# Editing an antibody Fv against bacterial ribosomal protein bS16

Target, small ribosomal subunit protein bS16: MAVKIRLARVGRRKAPYYRIVVADSRRARDGRFIEILGRYQPLQEEDNQLSVCEERALRWLGEGAIPSDTVRSIFRKLGIMRKFHEQRQSKKTAVTSPLAAVDGQGGA

Starting heavy and light chains, each numbered sequentially: VH: QVQLVQSGAEVKKPGSSVKVSCKASGDIFSNLYVSWVRQAPGQGLEWMGGILINSGTTNYAPKFQDTVTITADKSTNTVYMEMRSLRSEDTAVYYCASNYLGEFPDITLDPWGQGTLVTVSS VL: QSALTQPASVSGSPGQSITISCTGTSSDMGGNTVVSWYQQHPGKAPKLMIFDYIMRPSGVSNRFSGSKSGNTASLTISGLQVEDEADYYCSSSDIGVPTAVFGGGTKLTVL

Co-folded model of the target and the binder:
């Protein structure tokens, strides 16, 4: 799956403004995106600079969407990457429970 | 920054046509899109249509697509809105307003022209 | 008729917070749309206050904020001031198709 999470520039020349979008890199020429996860204005006041829907960001990360380097940095600043890793570790711990994993593999 | 300056007020008779101009100046780039928005007295805003100056590509609201023609002169950065078969209900202030189109184009109007009053009466 | 529904009027006292709603269908407010808010004082051209549901352009007071829940966008004005008395319009635009529609407008009265 070639689904990416990246910045898409909105057409404002002097005040850079971006949408954080989920897009299929194989269909980028169609001018289409799957979903908008957030917005980023690097030159705005700090309280209006950044907005991200955490729930949907975590869902797409869990489905294997790959954030660009800049989006990964944004997600790390907001704690989203940490929550994503914690969710993956929680799932790994539940699946790899010694008693359940050994018994479940043999009984299937 | 972009500035938008519109032509002066017009008084027209029913059945005639009007052509309003909107000159863009300042920091003008190839992705500048100019919209026309009208406002009848005491009424709300209606988006009529718009044009990408560089290509001449137009979009119209369905209500206006049979009576309105939007054109651009790229050499002067001037956009025109012509409305045909005028009725008294077409009395309104007509604004041009612009935005730059991004990677996924949408309409977010900033700045606005000063408005042009068109009065249609017999 | 407007495709976007706004209350005809709202009112508040100086210092209070008020919220103006803008409700559309799922096609008007879906994942592929954006909403902008415009302020218009009598005899003046509209001024962009909020774009892309929540974003504040440079030079607009942080007393103005936008939000979205389901098919409803909202403009909130905190610390209401007399000069905030104006008409307010929402506008919806499909991303990828440069067209727009306006709501019917809301008259804000500051008492």
């Amino acid at each position: 799956m070639a689904v990416k999470i990246r910045l898409a520039r909105v057409g404002r020349r002097k005040a850079p403004y971006y949408r954080i979008v989920v897009a299929d890199s194989r269909r980028a020429r169609d001018g289409r995106f799957i979903e908008i996860l957030g917005r980023y204005q690097p030159l705005q006041e700090e309280d209006n600079q950044l907005s991200v829907c955490e729930e949907r960001a975590l869902r797409w990360l869990g489905e294997g969407a790959i954030p660009s380097d800049t989006v990964r940095s944004i997600f790390r600043k907001l704690g989203i990457m940490r929550k994503f890793h914690e969710q993956r570790q929680s799932k790994k711990t539940a699946v790899t429970s010694p008693l359940a994993a050994v018994d479940g593999q043999g009984g299937a | 920054q972009v500035q938008l300056v519109q032509s002066g007020a017009e008084v027209k008779k029913p059945g005639s046509s009007v052509k309003v101009s909107c000159k863009a100046s300042g920091d003008i780039f190839s992705n500048l899109y100019v919209s026309w928005v009208r406002q009848a007295p005491g009424q709300g805003l209606e988006w009529m249509g718009g044009i990408l100056i560089n290509s001449g590509t137009t979009n119209y609201a369905p209500k206006f697509q049979d009576t309105v023609t939007i054109t651009a002169d790229k050499s002067t950065n001037t956009v025109y809105m012509e409305m045909r078969s005028l009725r008294s209900e077409d009395t309104a202030v007509y604004y041009c307003a612009s935005n730059y189109l991004g990677e996924f184009p949408d309409i977010t109007l900033d700045p606005w022209g000063q408005g042009t009053l068109v009065t249609v009466s017999s | 008729q407007s495709a976007l529904t706004q209350p005809a009027s709202v009112s508040g006292s100086p210092g209070q917070s008020i919220t103006i709603s803008c409700t559309g269908t799922s096609s008007d407010m879906g994942g592929n749309t954006v909403v902008s808010w415009y302020q218009q004082h009598p005899g003046k051209a509209p001024k962009l206050m909020i774009f892309d549901y929540i974003m504040r352009p440079s030079g607009v007071s942080n007393r103005f904020s936008g939000s979205k829940s389901g098919n409803t966008a909202s403009l909130t004005i905190s610390g209401l001031q007399v000069e905030d008395e104006a008409d307010y319009y929402c506008s919806s635009s499909d991303i990828g198709v440069p067209t727009a529609v306006f709501g019917g407008g809301t008259k804000l009265t500051v008492l």

All structures and binding effects here come from prediction, and none is measured in a laboratory.

Variant 1 carries heavy p.Phe29Glu/p.Asp106Tyr. In the starting design, our first incumbent, Phe29 of CDR-H1 rests against target Arg13, and Asp106 of CDR-H3 forms a salt bridge with target Arg19. Predicted affinity is lower than the incumbent's. The variant has no reliable placement on the target. Losing the charge pair is a plausible cause, but the two edits cannot be separated here.

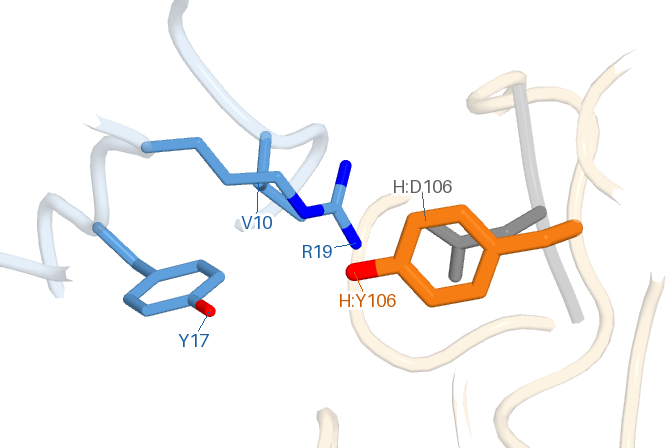
Heavy p.Asp106Tyr is overlaid on the earlier design's pose near target Val10, Tyr17 and Arg19, with the old side chain gray, the new one orange and target residues blue. Throughout, dashed lines are the polar contacts of just the one model drawn; the text follows the consensus of the predictions, so the two can differ.

Variant 2 carries light p.Met55Phe in CDR-L2, where methionine touches target Tyr17, Arg39 and Gln41. It beats the incumbent on predicted affinity and replaces it. Phenylalanine keeps those partners and adds target Asn48 and Gln49, probably because a broad, rigid ring covers more of this surface than a slender chain. Elsewhere, heavy Phe104 gains target Val21, while light Ile54 leaves target Arg39.

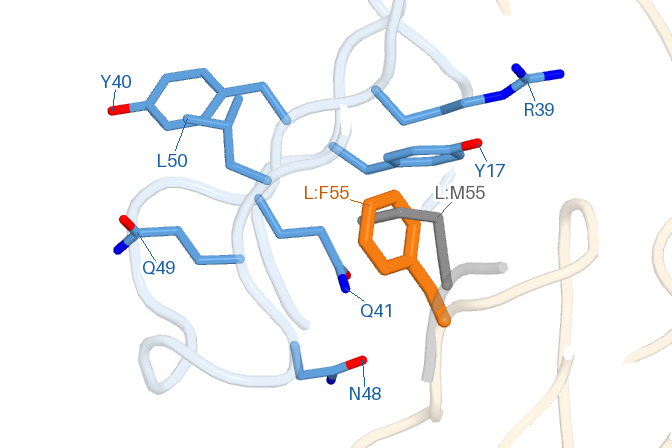
Light p.Met55Phe is shown with target Tyr17, Arg39, Gln41, Asn48 and Gln49.

Variant 3 carries heavy p.Glu103Asp/p.Phe104Glu in CDR-H3. Glu103 pairs with target Arg6, touches Ala8 and hydrogen-bonds backbone to backbone with Arg9. Phe104 lies against target Ala8, Val21, Gly31, Arg32 and Phe33. The modeled complex is destabilized, and the incumbent stays. No dependable pose emerges. The shorter acid may fall short of its partner, or the new charge may suit a largely nonpolar patch poorly.

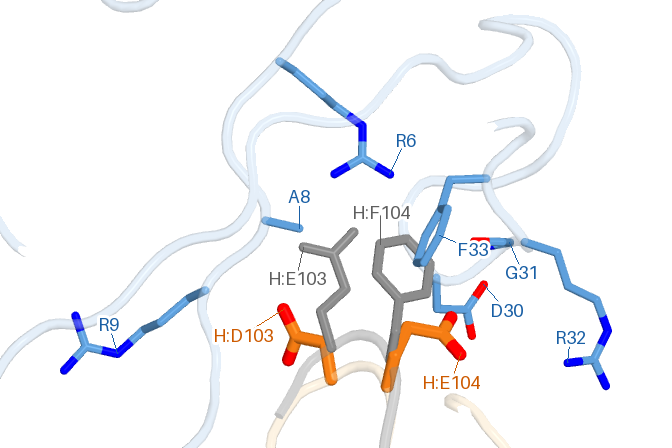
Heavy p.Glu103Asp/p.Phe104Glu is shown with target Arg6, Ala8, Arg9, Arg32 and Phe33.

Variant 4 combines heavy p.Glu103Asp/p.Phe104Glu with light p.Phe55Met. It alters the same CDR-H3 contacts and removes the ring spanning target Tyr17, Arg39, Gln41, Asn48 and Gln49. Predicted affinity is far lower than the incumbent's, and the variant is dropped. The pose is again uncertain. The larger loss relative to variant 3 fits a contribution from light Phe55.

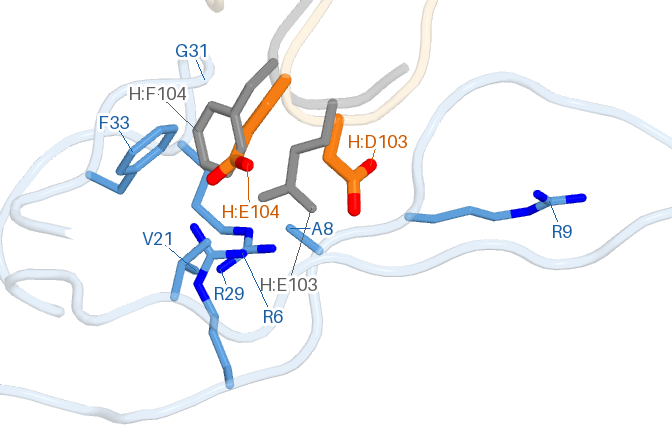
Heavy p.Glu103Asp/p.Phe104Glu is shown with target Arg6, Ala8, Arg9, Val21 and Phe33.

Variant 5 carries light p.Gly96Tyr in CDR-L3, where glycine makes no lasting target contact. It wins on predicted affinity and becomes the incumbent. Tyrosine lies against target Arg32 and hydrogen-bonds to the backbone of target Phe33. Meanwhile, heavy Phe104 trades target Gly31 and Arg32 for Arg19, and light Asn32 stops packing against target Phe33. The tyrosine's new grip on this loop apparently outweighs those losses.

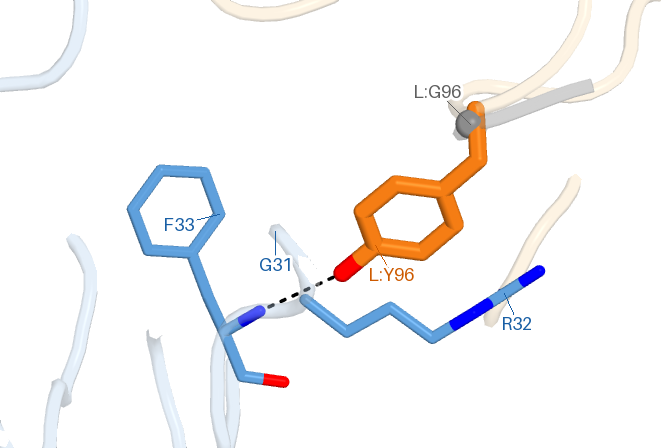
Light p.Gly96Tyr is shown with target Gly31, Arg32 and Phe33.

Variant 6 carries light p.Arg56Thr in CDR-L2. The arginine forms a salt bridge with target Asp47 and meets target Asn48 through packing and a backbone hydrogen bond. The modeled complex is destabilized, so arginine stays. The pose shifts, leaving threonine with a backbone hydrogen bond to target Tyr17. Light Tyr53 and Ile54 gain target Arg39, but light Asp52 loses target Tyr17 and light Phe55 loses target Asn48. A short, neutral side chain probably cannot anchor the Asp47 loop.

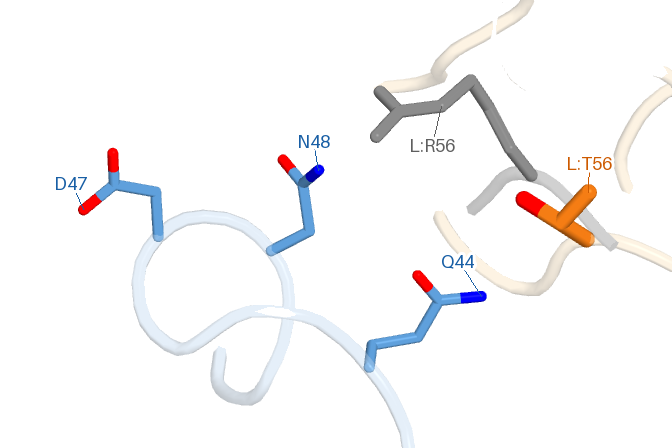
Light p.Arg56Thr is shown with target Gln44, Asp47 and Asn48.

Variant 7 carries heavy p.Phe29Ser/p.Pro105Lys. Phe29 now leans on target Arg12, while Pro105 of CDR-H3 has no regular partner. Predicted affinity is higher than the incumbent's, and both edits carry forward. Neither new side chain holds a target contact. Heavy Phe104 exchanges target Val21 for Arg9, and heavy Glu103 leaves target Ala8. Replacing proline may let the loop resettle, but the contacts do not explain the gain.

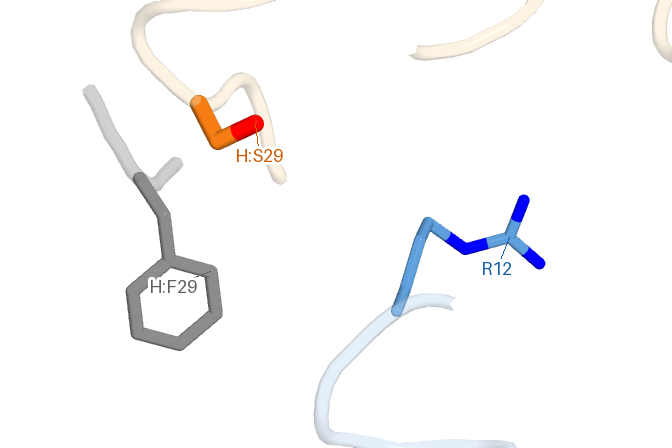
Heavy p.Phe29Ser is shown with target Arg12.

Variant 8 carries heavy p.Ser30Asp/p.Ile53Pro/p.Asn54Ser, at CDR-H1 and CDR-H2 positions that do not engage the target. It roughly ties the incumbent on predicted affinity and is not kept. The replacements also stay clear of the target, which probably explains the tie, although heavy Glu103 regains target Ala8.

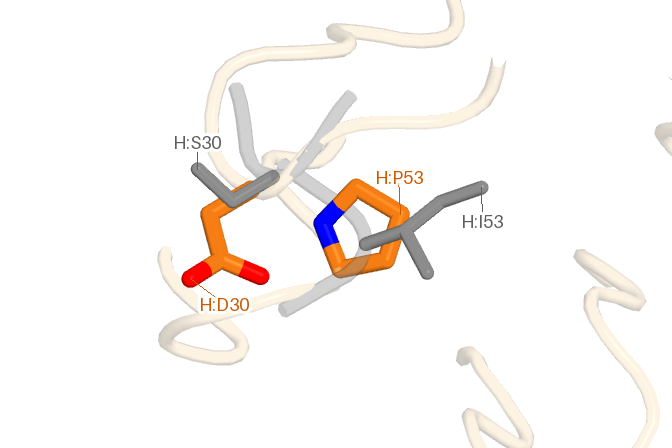
Heavy p.Ser30Asp/p.Ile53Pro is shown, with no target residue close enough to draw.

Variant 9 carries heavy p.Asn54Ser/p.Thr58Ala, both in CDR-H2 and without steady target partners. The modeled complex is essentially unaffected, and the incumbent stands. Neither smaller residue makes a contact, suggesting that this loop contributes little directly.

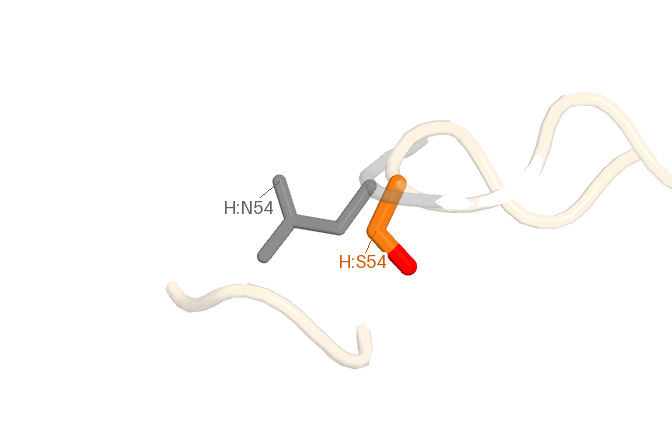
Heavy p.Asn54Ser is shown, with no target residue within drawing range.

Variant 10 carries heavy p.Asp106Tyr alone, replacing the acid paired with target Arg19. Predicted affinity is far lower than the incumbent's, so aspartate stays. The variant finds no trustworthy pose. This isolates one edit from variant 1 as harmful by itself, possibly through lost charge, added bulk or both.

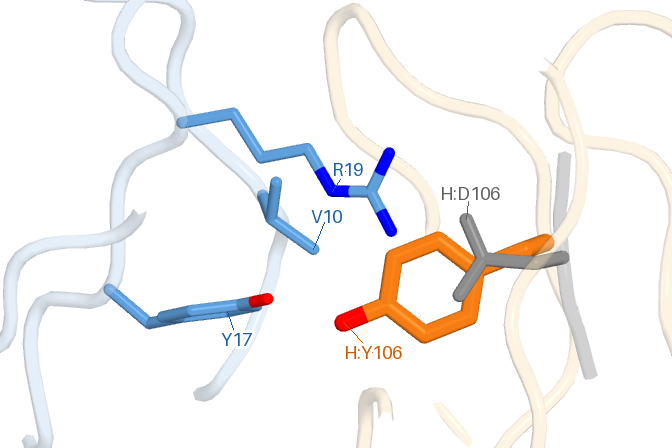
Heavy p.Asp106Tyr is shown with target Val10, Tyr17 and Arg19.

Variant 11 combines heavy p.Asp106Gly with light p.Val34His/p.Tyr53Phe. Asp106 pairs with target Arg19, Val34 of CDR-L1 grazes target Arg19 and Arg39, and Tyr53 of CDR-L2 grazes target Arg39. It loses heavily to the incumbent on predicted affinity and is discarded. Glycine makes no steady contact, histidine only brushes target Tyr17 and Arg19, and phenylalanine still skims target Arg39. Small contact gains at heavy Glu103 and Phe104 do not compensate. Both glycine and tyrosine remove the charge at heavy 106, making the lost salt bridge a likely factor, though the light edits may contribute.

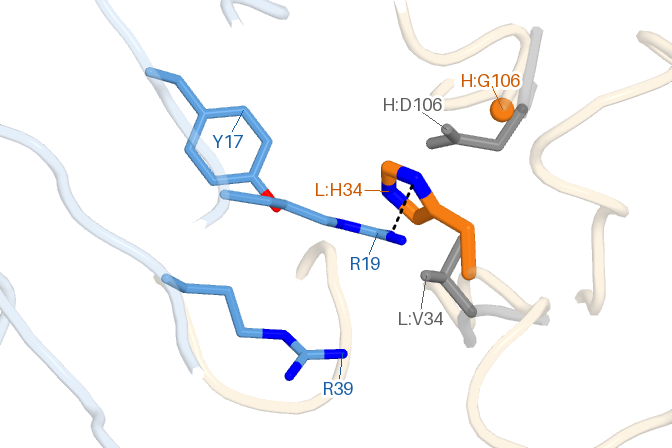
Light p.Val34His and heavy p.Asp106Gly are shown with target Tyr17, Arg19 and Arg39.

Variant 12 combines heavy p.Tyr100Glu/p.Asp106Tyr with light p.Phe55Asn. Tyr100 of CDR-H3 currently has no stable partner, Asp106 pairs with target Arg19, and Phe55 covers target Tyr17, Arg39, Tyr40, Gln41, Asn48 and Gln49. The modeled complex is strongly destabilized, and the incumbent remains. No pose is credible. The edit at heavy 106 could suffice, so the cost of the others is unknown.

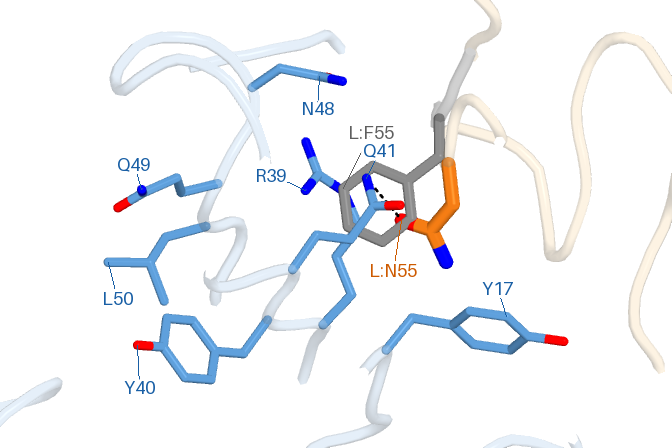
Light p.Phe55Asn is shown with target Tyr17, Arg39, Tyr40, Gln41, Asn48 and Gln49.

Variant 13 combines heavy p.Thr58Ala/p.Ile107Val with light p.Met29Phe, in CDR-H2, CDR-H3 and CDR-L1 respectively. None of the old residues consistently touches the target. Predicted affinity is higher than the incumbent's, and all three edits carry forward. The new residues make no steady contact either, but the pose shifts. Heavy Phe104 leaves target Ala8, Arg19 and Phe33 for Gly11, where it packs and makes a backbone-to-backbone hydrogen bond. Heavy Lys105 gains a backbone hydrogen bond with target Arg19. An indirect effect on loop shape seems likely, with no single edit earning the credit.

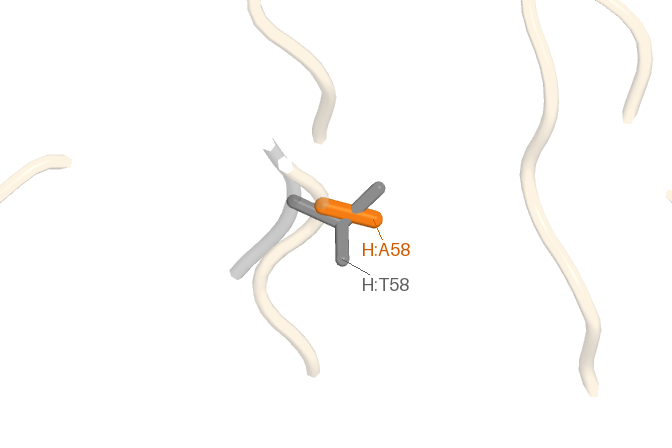
Heavy p.Thr58Ala is shown with the old binder overlaid on the new pose and no target residue close enough to draw.

Variant 14 carries heavy p.Asn54Ser alone, at a CDR-H2 position still off the interface. It is about level with the incumbent on predicted affinity and is not adopted. Serine finds no partner, and a salt bridge that appears between heavy Asp27 and target Arg12 brings no evident benefit.

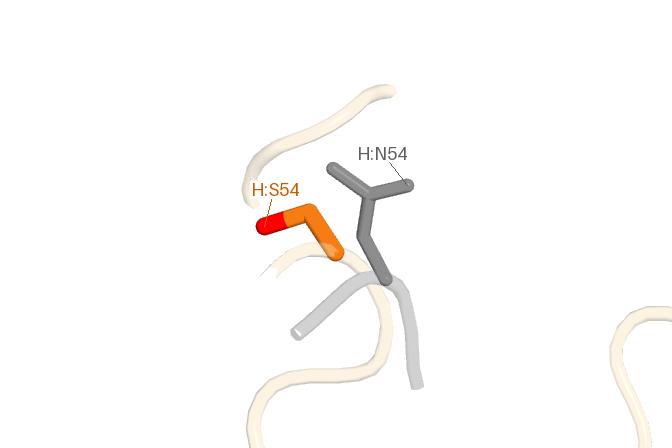
Heavy p.Asn54Ser is shown without target residues, as none lies near enough.

Variant 15 carries heavy p.Ile53Pro, replacing a CDR-H2 residue with no persistent target contact. The modeled complex is about as stable as before, and the incumbent stays. Proline also makes no contact, which probably explains why even its constrained backbone is tolerated.

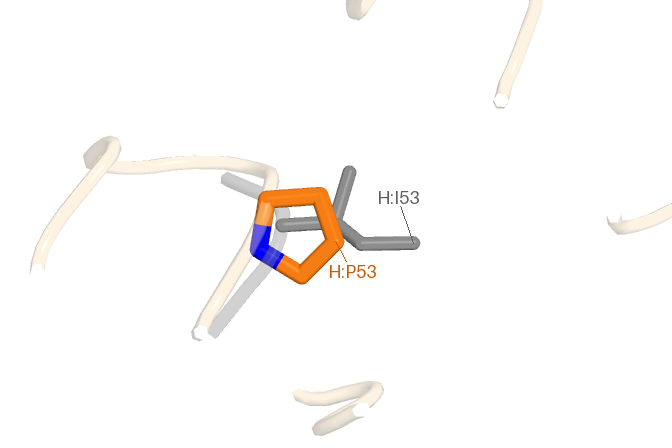
Heavy p.Ile53Pro is shown, with no target residue near enough to appear.

The best design overall is variant 13, with heavy p.Phe29Ser/p.Thr58Ala/p.Pro105Lys/p.Ile107Val and light p.Met29Phe/p.Met55Phe/p.Gly96Tyr. Its interface is confidently modeled, and its predicted binding is far better than the starting design's.

Final sequences: VH: QVQLVQSGAEVKKPGSSVKVSCKASGDISSNLYVSWVRQAPGQGLEWMGGILINSGTANYAPKFQDTVTITADKSTNTVYMEMRSLRSEDTAVYYCASNYLGEFKDVTLDPWGQGTLVTVSS VL: QSALTQPASVSGSPGQSITISCTGTSSDFGGNTVVSWYQQHPGKAPKLMIFDYIFRPSGVSNRFSGSKSGNTASLTISGLQVEDEADYYCSSSDIYVPTAVFGGGTKLTVL

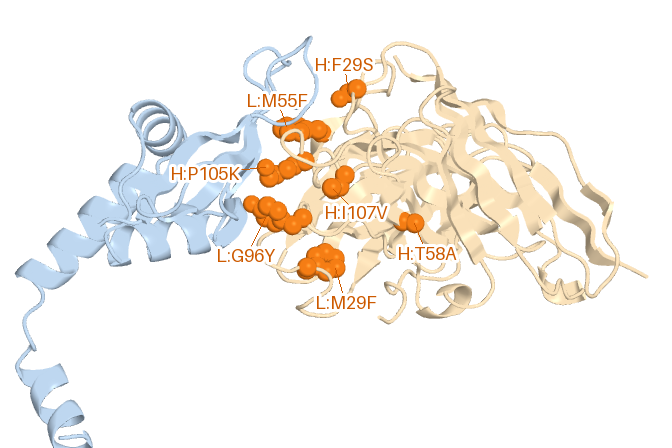
The whole final complex is shown with the target pale blue, the binder pale orange and side chains that differ from the start as orange spheres.

For this target, the predictions favor an interface carried mainly by the light chain. In CDR-L2, the acid at light 52 pairs with target Arg19 and Arg39 and hydrogen-bonds to target Tyr17, flanked by packing from light Phe51, Tyr53 and Ile54. Light 55 does best with an aromatic ring across the patch around target Tyr17 and Gln41, and light 56 with a long, positive side chain reaching target Asp47. In CDR-L3, the predictions favor tyrosine at light 96 against target Arg32 and Phe33, beside the nonpolar light Ile95.

On the heavy chain, Phe104 and Lys105 hold target Gly11 and Arg19, largely through backbone hydrogen bonds. The predictions favor keeping heavy Asp106, since every variant replacing it fares worse, although its salt bridge is not among the final pose's steady contacts. They argue against the paired heavy p.Glu103Asp/p.Phe104Glu edit and against threonine at light 56, and they suggest little to gain from the CDR-H2 edits at heavy 53 and 54.